The target was a TetR family transcriptional regulator from Agromyces, or possibly one domain of it: MNRTDRSRAEATRHLLTEVAIGLFERDGFDRTTTASIAAAAGVSEMTFFRHFGTKQGVLFDDPYDPAIVHAIAGRRDGRLVQRITAGMRQAWAELPEPAEAQVRRRIAIVATTPELRAGMSANMERTVAAVVQQLVADGSNAFEARVAAGAVMAGVAAGLLEWATSSDGRLHESLVAALEIVGGANDE

The starting design was a 65-residue minibinder: SNAMIDYDTLAKYMQRLQEILDRLDEGEDPEEAEKELQELLREIKKDSPKMYRFAVEFIKIWFSN

Predicted structure:
Amino acid sequence: MNRTDRSRAEATRHLLTEVAIGLFERDGFDRTTTASIAAAAGVSEMTFFRHFGTKQGVLFDDPYDPAIVHAIAGRRDGRLVQRITAGMRQAWAELPEPAEAQVRRRIAIVATTPELRAGMSANMERTVAAVVQQLVADGSNAFEARVAAGAVMAGVAAGLLEWATSSDGRLHESLVAALEIVGGANDE
Amino acid sequence: SNAMIDYDTLAKYMQRLQEILDRLDEGEDPEEAEKELQELLREIKKDSPKMYRFAVEFIKIWFSN
């Protein structure tokens, strides 16, 4: 697949995402069908499934895992929790302005849809696994890596849900606060 | 967001837009294709500023990479 084909596919994926989120906000997740999303985007339902696999996939197919893993790779000092939180801060600092608004919209839909809360947990486990794999590759103990990554991701999930359902907080500030709560302050 | 999107109208615009972008990619009569693109974008903008933002972002990604 050449570069032009990738860009066309990416544009179609973006359109489908924006249409789907808009329909979820208008009609609710349960009432919105994949057929109606595809129709609203002007593409076939087969095209929708080629991009997402499932209706839920629109909400959870997030590119953050590679950025988080890259930012953690090779960090050598500090406790595992602090290495993970530092990497996450770095990855989030690279988030484009439009992505923050999109993240809020997606998390808000999840927060108000109980069925999707379980899907959010499964998605976070994918991130935990990727972080653990990188930490183990860098020499960390697997049990310690999983405990630390699991704890950080649970705190991030709670912070995201609170941020998305509050009126006007900035994502970055809410994420940093959650990471500081989980990572702990220097209590001397 | 503010105004609700008429998704039937958006689908029609996005289909027309993709046809024009395909012609630009193929290099077929690029001056005419560019003129048609600008005319379509003006039509979309007049109809709905929100749909216009969809179209502009779609084009940006289409020609990225």
């Amino acid at each position: 697949m050449n570069r032009t084909d990738r860009s066309r596919a990416e544009a179609t994926r973006h359109l489908l995402t924006e249409v789907a989120i808009g329909l979820f906000e208008r009609d609710g997740f349960d009432r919105t069908t994949t057929a109606s999303i595809a129709a609203a985007a002007g593409v076939s339902e087969m095209t929708f499934f080629r991009h997402f696999g499932t209706k839920q996939g629109v909400l959870f197919d997030d590119p953050y895992d590679p950025a988080i893993v890259h930012a953690i790779a090779g960090r050598r000092d500090g406790r595992l929790v602090q290495r993970i939180t530092a990497g996450m801060r770095q990855a989030w600092a690279e988030l484009p302005e439009p992505a923050e608004a999109q993240v809020r919209r997606r998390i808000a839909i999840v927060a108000t849809t109980p069925e999707l809360r379980a899907g959010m947990s499964a998605n976070m486990e994918r991130t935990v696994a990727a972080v653990v794999q990188q930490l183990v590759a860098d020499g960390s103990n697997a049990f310690e890596a999983r405990v630390a990554a699991g704890a950080v991701m649970a705190g991030v999930a709670a912070g995201l849900l609170e941020w998305a359902t509050s009126s006007d907080g900035r994502l970055h500030e809410s994420l940093v606060a959650a990471l500081e709560i989980v990572g702990g302050a220097n209590d001397e | 967001s503010n105004a609700m999107i008429d998704y039937d109208t958006l689908a029609k615009y996005m289909q027309r837009l993709q046809e024009i972008l395909d012609r630009l990619d193929e290099g077929e009569d690029p001056e005419e294709a560019e003129k048609e693109l600008q005319e379509l974008l003006r039509e979309i903008k007049k109809d709905s500023p929100k749909m216009y933002r969809f179209a502009v972002e779609f084009i940006k990604i289409w020609f990225s990479n």

The site lay on the target's helices, from Arg3 to Arg26 and from Ala39 to Ala41, and on the loop residues Gly42 and Val43. The binder faced it mainly with its first and third helices. All structures and binding outcomes described here were computed, and none was measured. Each mutant was compared with its parent, the best design up to that point. Residues belong to the binder unless assigned to the target.

The first mutant combined A11G and Y52H. Ala11, in the first helix, had packed against target Ala40, while Tyr52 had no lasting contact. The mutant came out ahead in the prediction and became the parent. Gly11 only grazed target Ala39, Ala40 and Gly42, His52 stayed clear, and Gln18 gained a hydrogen bond to the backbone of target Ala41. Losing the methyl group may have let the helix settle closer, although the two replacements were not tested separately.

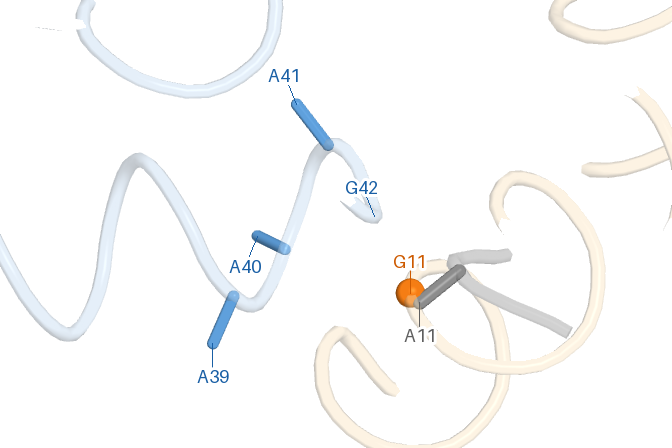
A11G is shown beside target Ala39 to Gly42, with the old side chain gray, the new one orange and target residues blue. Here and below, any dashes link polar atoms that lie close in one sampled model; the discussion ignores those that don't recur across predictions.

L10V and S64W altered a leucine that brushed target Val19 and Ala40, and a tail serine whose backbone hydrogen-bonded to target Ser7. This mutant ranked lower. Trp64 kept the bond, but Val10 reached only target Ala40. Valine's shorter reach and poorer helix propensity could account for the loss, as could the added bulk in the tail.

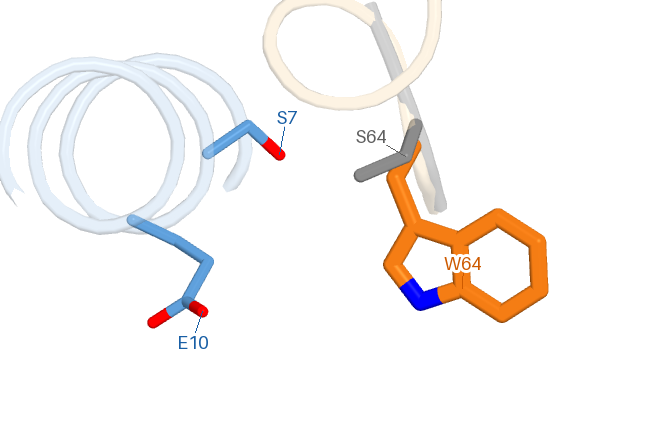
S64W is shown with target Ser7 and Glu10.

Q15K, K46G and F54M were made together. Gln15 had skimmed target Gly42, Lys46 in the second helix had no persistent contact, and Phe54 in the third lay against target Glu18. The mutant scored above the parent, and all three replacements were carried forward. Lys15 and Met54 kept the same partners, Gly46 had none, and Glu57 loosened its contact with target His14. These contacts did not explain the gain.

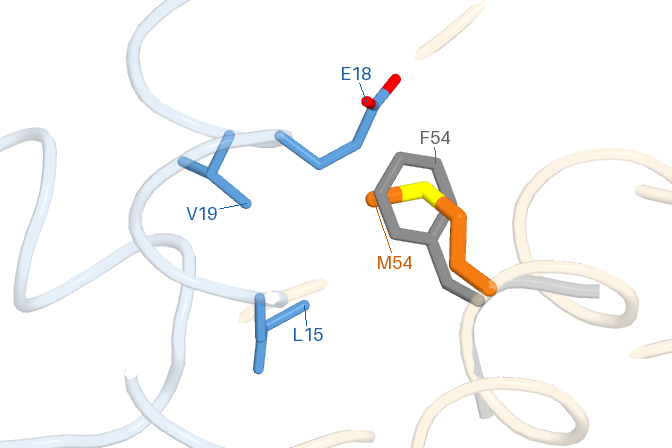
F54M is shown with target Leu15, Glu18 and Val19.

In the parent, Asp22 formed a salt bridge with target Arg8, and Glu57 lightly touched target His14. Replacing them through D22E and E57L left the ranking about level, so the parent was retained. Glu22 lost the bridge, whereas Leu57 packed against the histidine. The effects may have cancelled, or both may have been small.

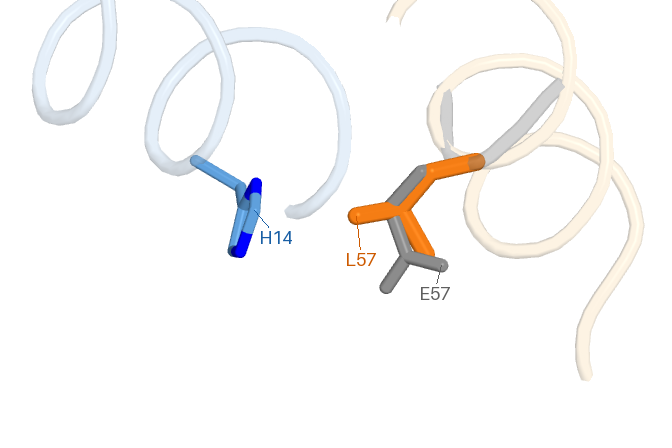
E57L is shown with target His14.

Y7K, L10A and D22L all fell in the first helix. Tyr7 had covered target Val19, Gly22, Leu23 and Ala40, Leu10 had bordered that patch, and Asp22 had paired with target Arg8. The mutant came out far behind in the prediction. Lys7 formed a salt bridge with target Asp27, but left target Val19 and Gly22 and sat near the like charge of target Arg26. Ala10 packed against target Ala40, and Leu22 met target Arg8 without a complementary charge. Removing an aromatic ring from a nonpolar patch was a plausible cause, though not an isolated one.

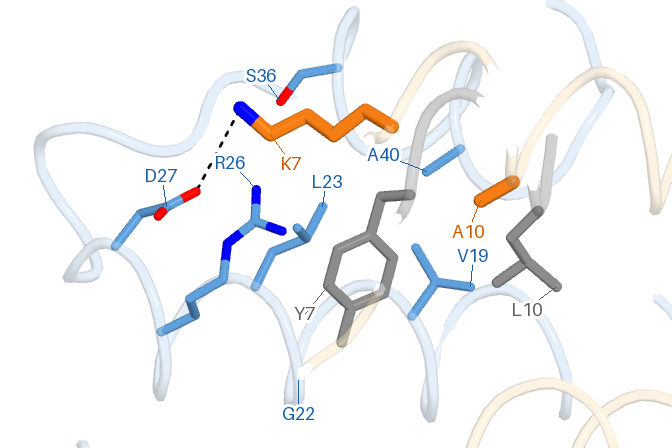
Y7K and L10A are shown with target residues including Val19, Leu23, Arg26, Asp27 and Ala40.

The next mutant carried G11N and W62Y. The parent's Gly11 made a backbone-to-backbone hydrogen bond with target Ala40, and Trp62 rested on target Arg8 and Ala11. It scored below the parent. Asn11 preserved that bond and added one to the backbone of target Ala39, while Tyr62 lost target Ala11 and Tyr7 slipped off target Gly22. The smaller ring at position 62, or crowding at position 11, may have outweighed the new bond.

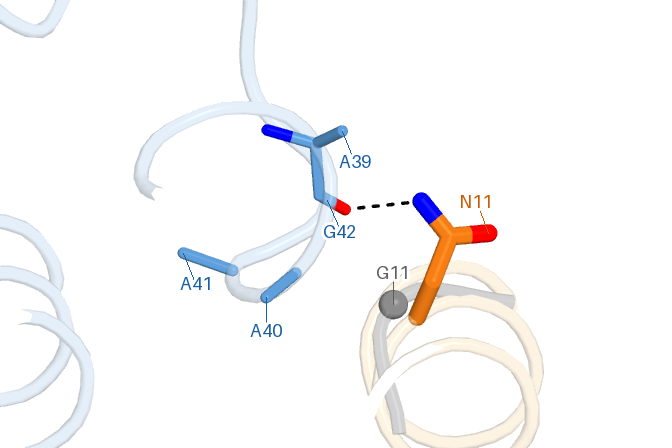
G11N is shown with target Ala39 to Gly42.

D8K, D22E and P49L changed two residues with no stable target contact, along with the aspartate that bridged to target Arg8. The prediction was essentially unchanged, and the parent stayed. None of the new side chains held a contact. Glutamate had again given up the bridge at no evident cost, suggesting that this ion pair was dispensable.

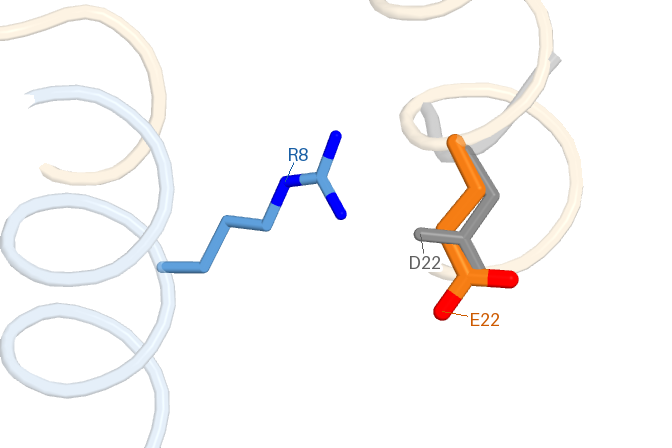
D22E is shown with target Arg8.

Y7K was then paired with G11F, replacing the ring over target Val19 and Leu23 and the glycine bonded to target Ala40. The mutant ranked far lower, and no reliable binding arrangement was predicted. Phenylalanine probably could not fit where the backbones met, and the lysine had already appeared in another heavy loss.

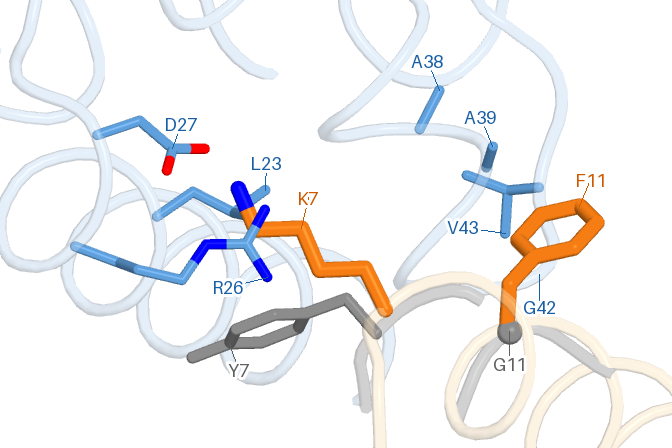
Y7K and G11F are laid onto the parent's pose near target Leu23, Arg26, Asp27, Ala39 and Gly42.

G11L, D25Y and I61S spanned both contacting helices. Gly11 had adjoined target Ala40, Asp25 had packed and formed a salt bridge with target Arg8, and Ile61 had lain across target Glu10, Ala11 and His14. This mutant scored far below the parent and could not be placed with confidence. Added bulk at position 11, the missing charge and reduced nonpolar surface could each have contributed.

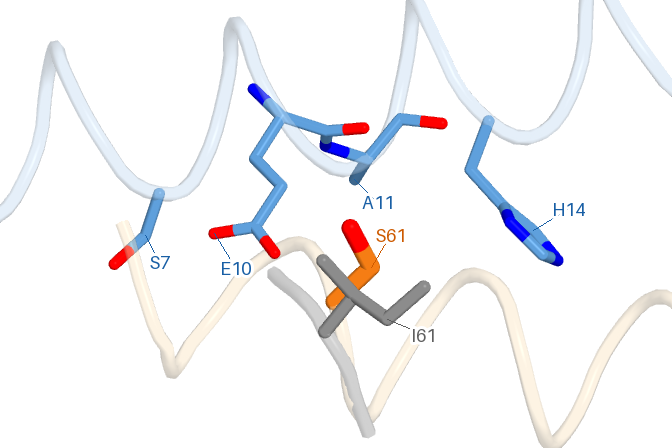
I61S is laid onto the parent's pose beside target Ser7, Glu10, Ala11 and His14.

I5N, L10R and F63Y involved more peripheral residues: Ile5 grazed target Arg26, Leu10 grazed target Val19 and Ala40, and Phe63 had no regular partner. In the prediction the mutant fell far behind. Asn5 and Tyr63 made no lasting contact. Arg10 kept the leucine's light contacts, but Tyr7 shifted from target Val19 and Gly22 toward target Arg26. A charge beside the nonpolar patch may have displaced the tyrosine.

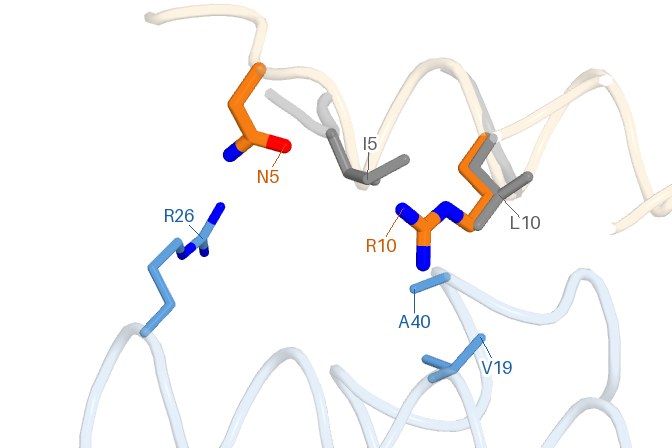
L10R and I5N are shown with target Val19, Arg26 and Ala40.

Another mutant joined I5Q, D25T and F58W. Ile5 had been close to target Arg26, Asp25 had bridged to target Arg8, and Phe58 had packed against target Ala11 and Leu15. It ranked lower than the parent. Trp58 kept the packing and hydrogen-bonded to the backbone of target Ala11, but Gln5 lost contact and Thr25 only skimmed target Thr4 and Arg8. New hydrogen bonds, including others from Ala3 and Gln18, perhaps failed to repay the lost salt bridge.

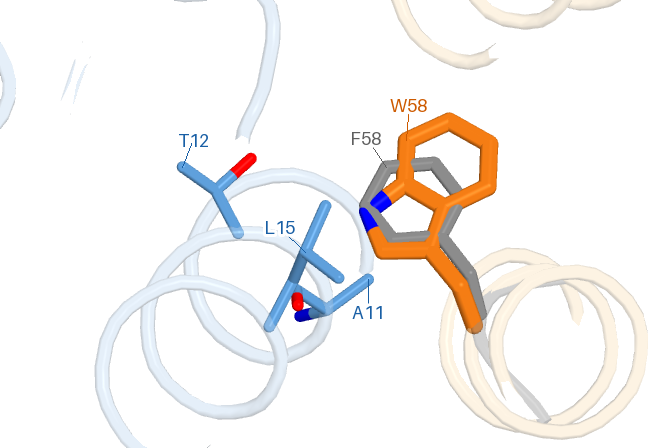
F58W is shown with target Ala11, Thr12 and Leu15.

I61T and N65Q affected the isoleucine over target Glu10, Ala11 and His14, and the terminal asparagine near target Arg3 and Ser7. The mutant scored about the same and was not adopted. Thr61 released the histidine but kept its other partners, and Gln65 brushed only target Ser7. A smaller branched side chain therefore seemed adequate at position 61.

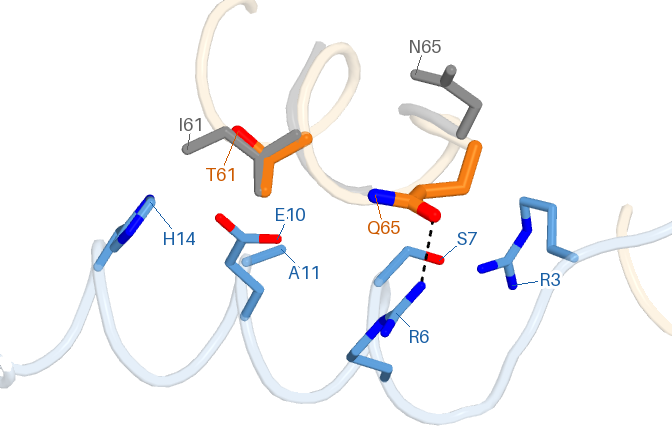
I61T and N65Q are shown with target residues including Arg3, Ser7, Glu10, Ala11 and His14.

G11S, M54F and W62K replaced the glycine at target Ala40, the methionine on target Glu18 and the tryptophan on target Arg8 and Ala11. The result ranked far below the parent, with no dependable model of the complex. Phe54 had been compatible with the starting interface, so suspicion fell more on the other replacements, especially a lysine facing an arginine.

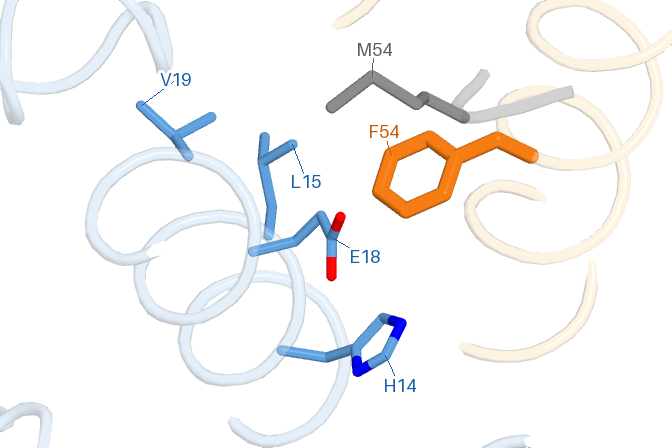
M54F is shown with target His14, Leu15, Glu18 and Val19.

Y7R, G11F and E57L changed the tyrosine and glycine flanking target Ala40 and the glutamate near target His14. This combination came out far behind, and its predicted position on the target was uncertain. Because Leu57 had been tolerated earlier, the charge at position 7 and the bulk at position 11 were the likelier causes.

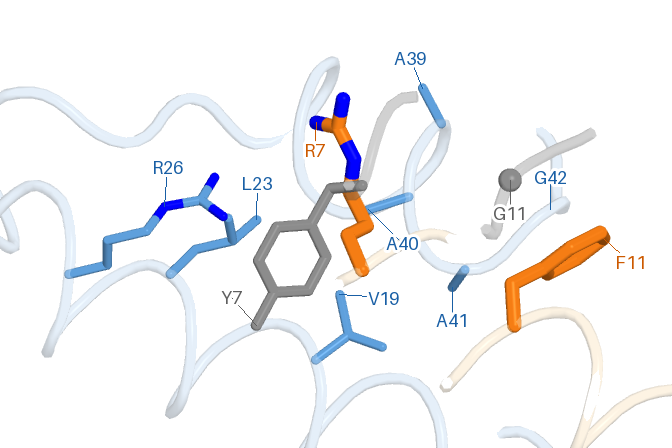
Y7R and G11F are shown with target Val19, Leu23, Arg26 and Ala39 to Gly42.

L10R and D25T were combined at the leucine bordering target Val19 and the aspartate paired with target Arg8. The mutant scored far lower. Thr25 packed against target Thr4 and Arg8, and Glu26 took up a salt bridge with that arginine, but Met54 left target Glu18. Tyr7 again withdrew from target Val19 and Gly22, strengthening the inference that Arg10 disturbed its neighbour.

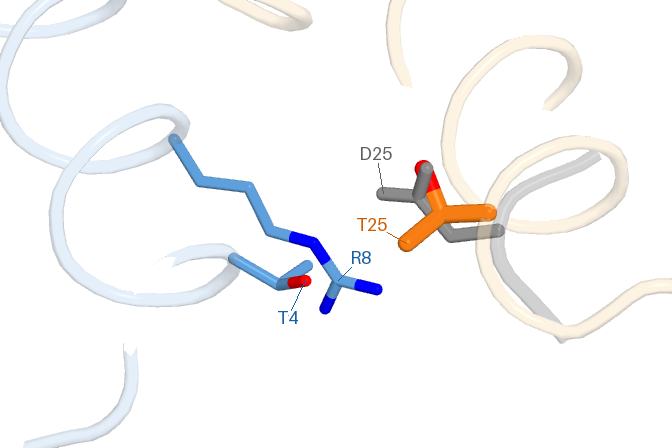
D25T is shown with target Thr4 and Arg8.

M14V and F58D altered two residues that converged on target Leu15, with Phe58 also covering target Ala11. The mutant ranked far lower and yielded no trustworthy docked structure. A carboxylate would be costly to bury against this nonpolar surface, and valine may have been too short to reach the leucine.

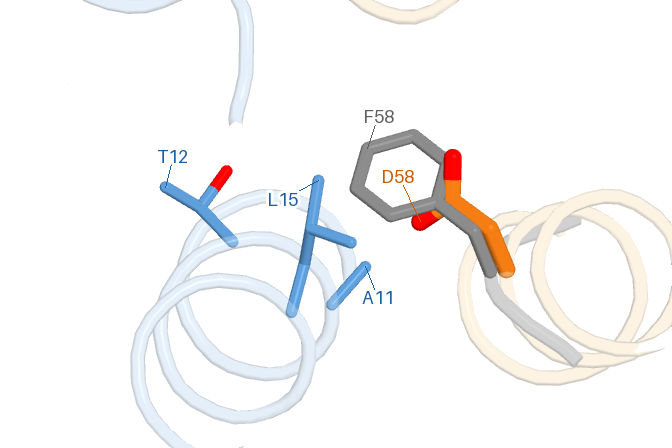
F58D is laid onto the parent's pose beside target Ala11, Thr12 and Leu15.

Y7W and L10F enlarged the tyrosine on the target's Val19 and Leu23 patch and the leucine at its edge. The prediction put the mutant about even with the parent, which was kept. Trp7 retained the tyrosine's partners and added target Arg26, while Phe10 packed against target Leu15 and Val19. Gly11, however, lost its hydrogen bond to target Ala40, which may have offset the extra packing.

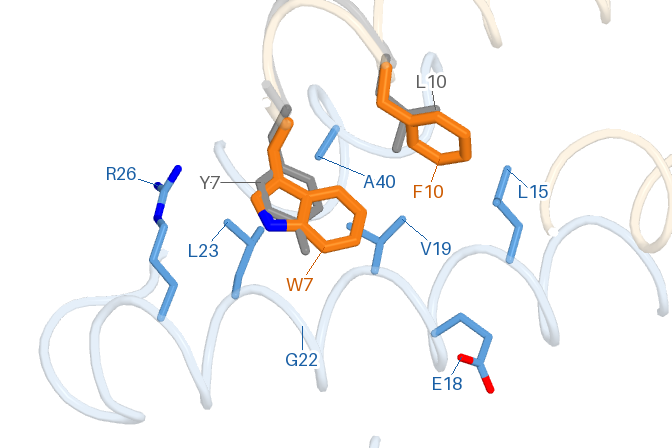
Y7W and L10F are shown with target residues including Leu15, Val19, Leu23, Arg26 and Ala40.

The best design overall carried A11G, Q15K, K46G, Y52H and F54M. It ranked far higher than the starting design, and its interface was predicted with confidence: SNAMIDYDTLGKYMKRLQEILDRLDEGEDPEEAEKELQELLREIKGDSPKMHRMAVEFIKIWFSN

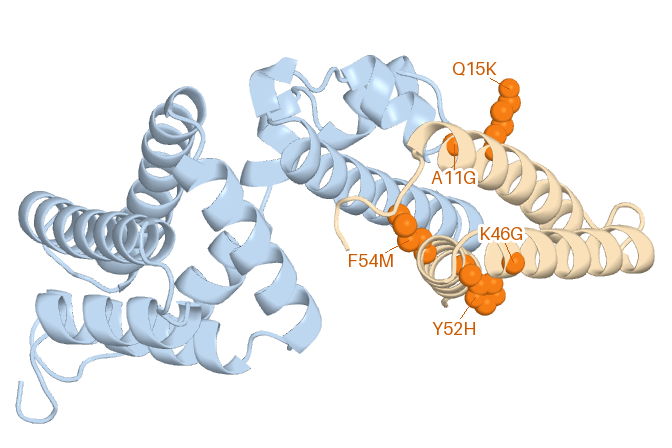
The final complex is shown with the target pale blue, the binder pale orange and side chains that differ from the start as orange spheres.

Although every mutant carried several replacements, the predictions consistently favored nonpolar packing along the two contacting helices. On the first, they favored an aromatic residue at position 7 over target Val19, Gly22, Leu23 and Ala40, with leucine or phenylalanine beside it at position 10. Glycine was preferred at position 11, close to the backbone of target Ala40, and Gln18 bonded to the backbone of target Ala41. Met14 and Phe58 covered target Leu15, Asp25 and Trp62 engaged target Arg8, and Met54, Ile61 and the backbone of Ser64 completed the interface. Positions 22, 57 and 61 allowed some variation. The predictions argued against positive charge at positions 7, 10 and 62, negative charge at 58, bulk at 11 and loss of the carboxylate at 25.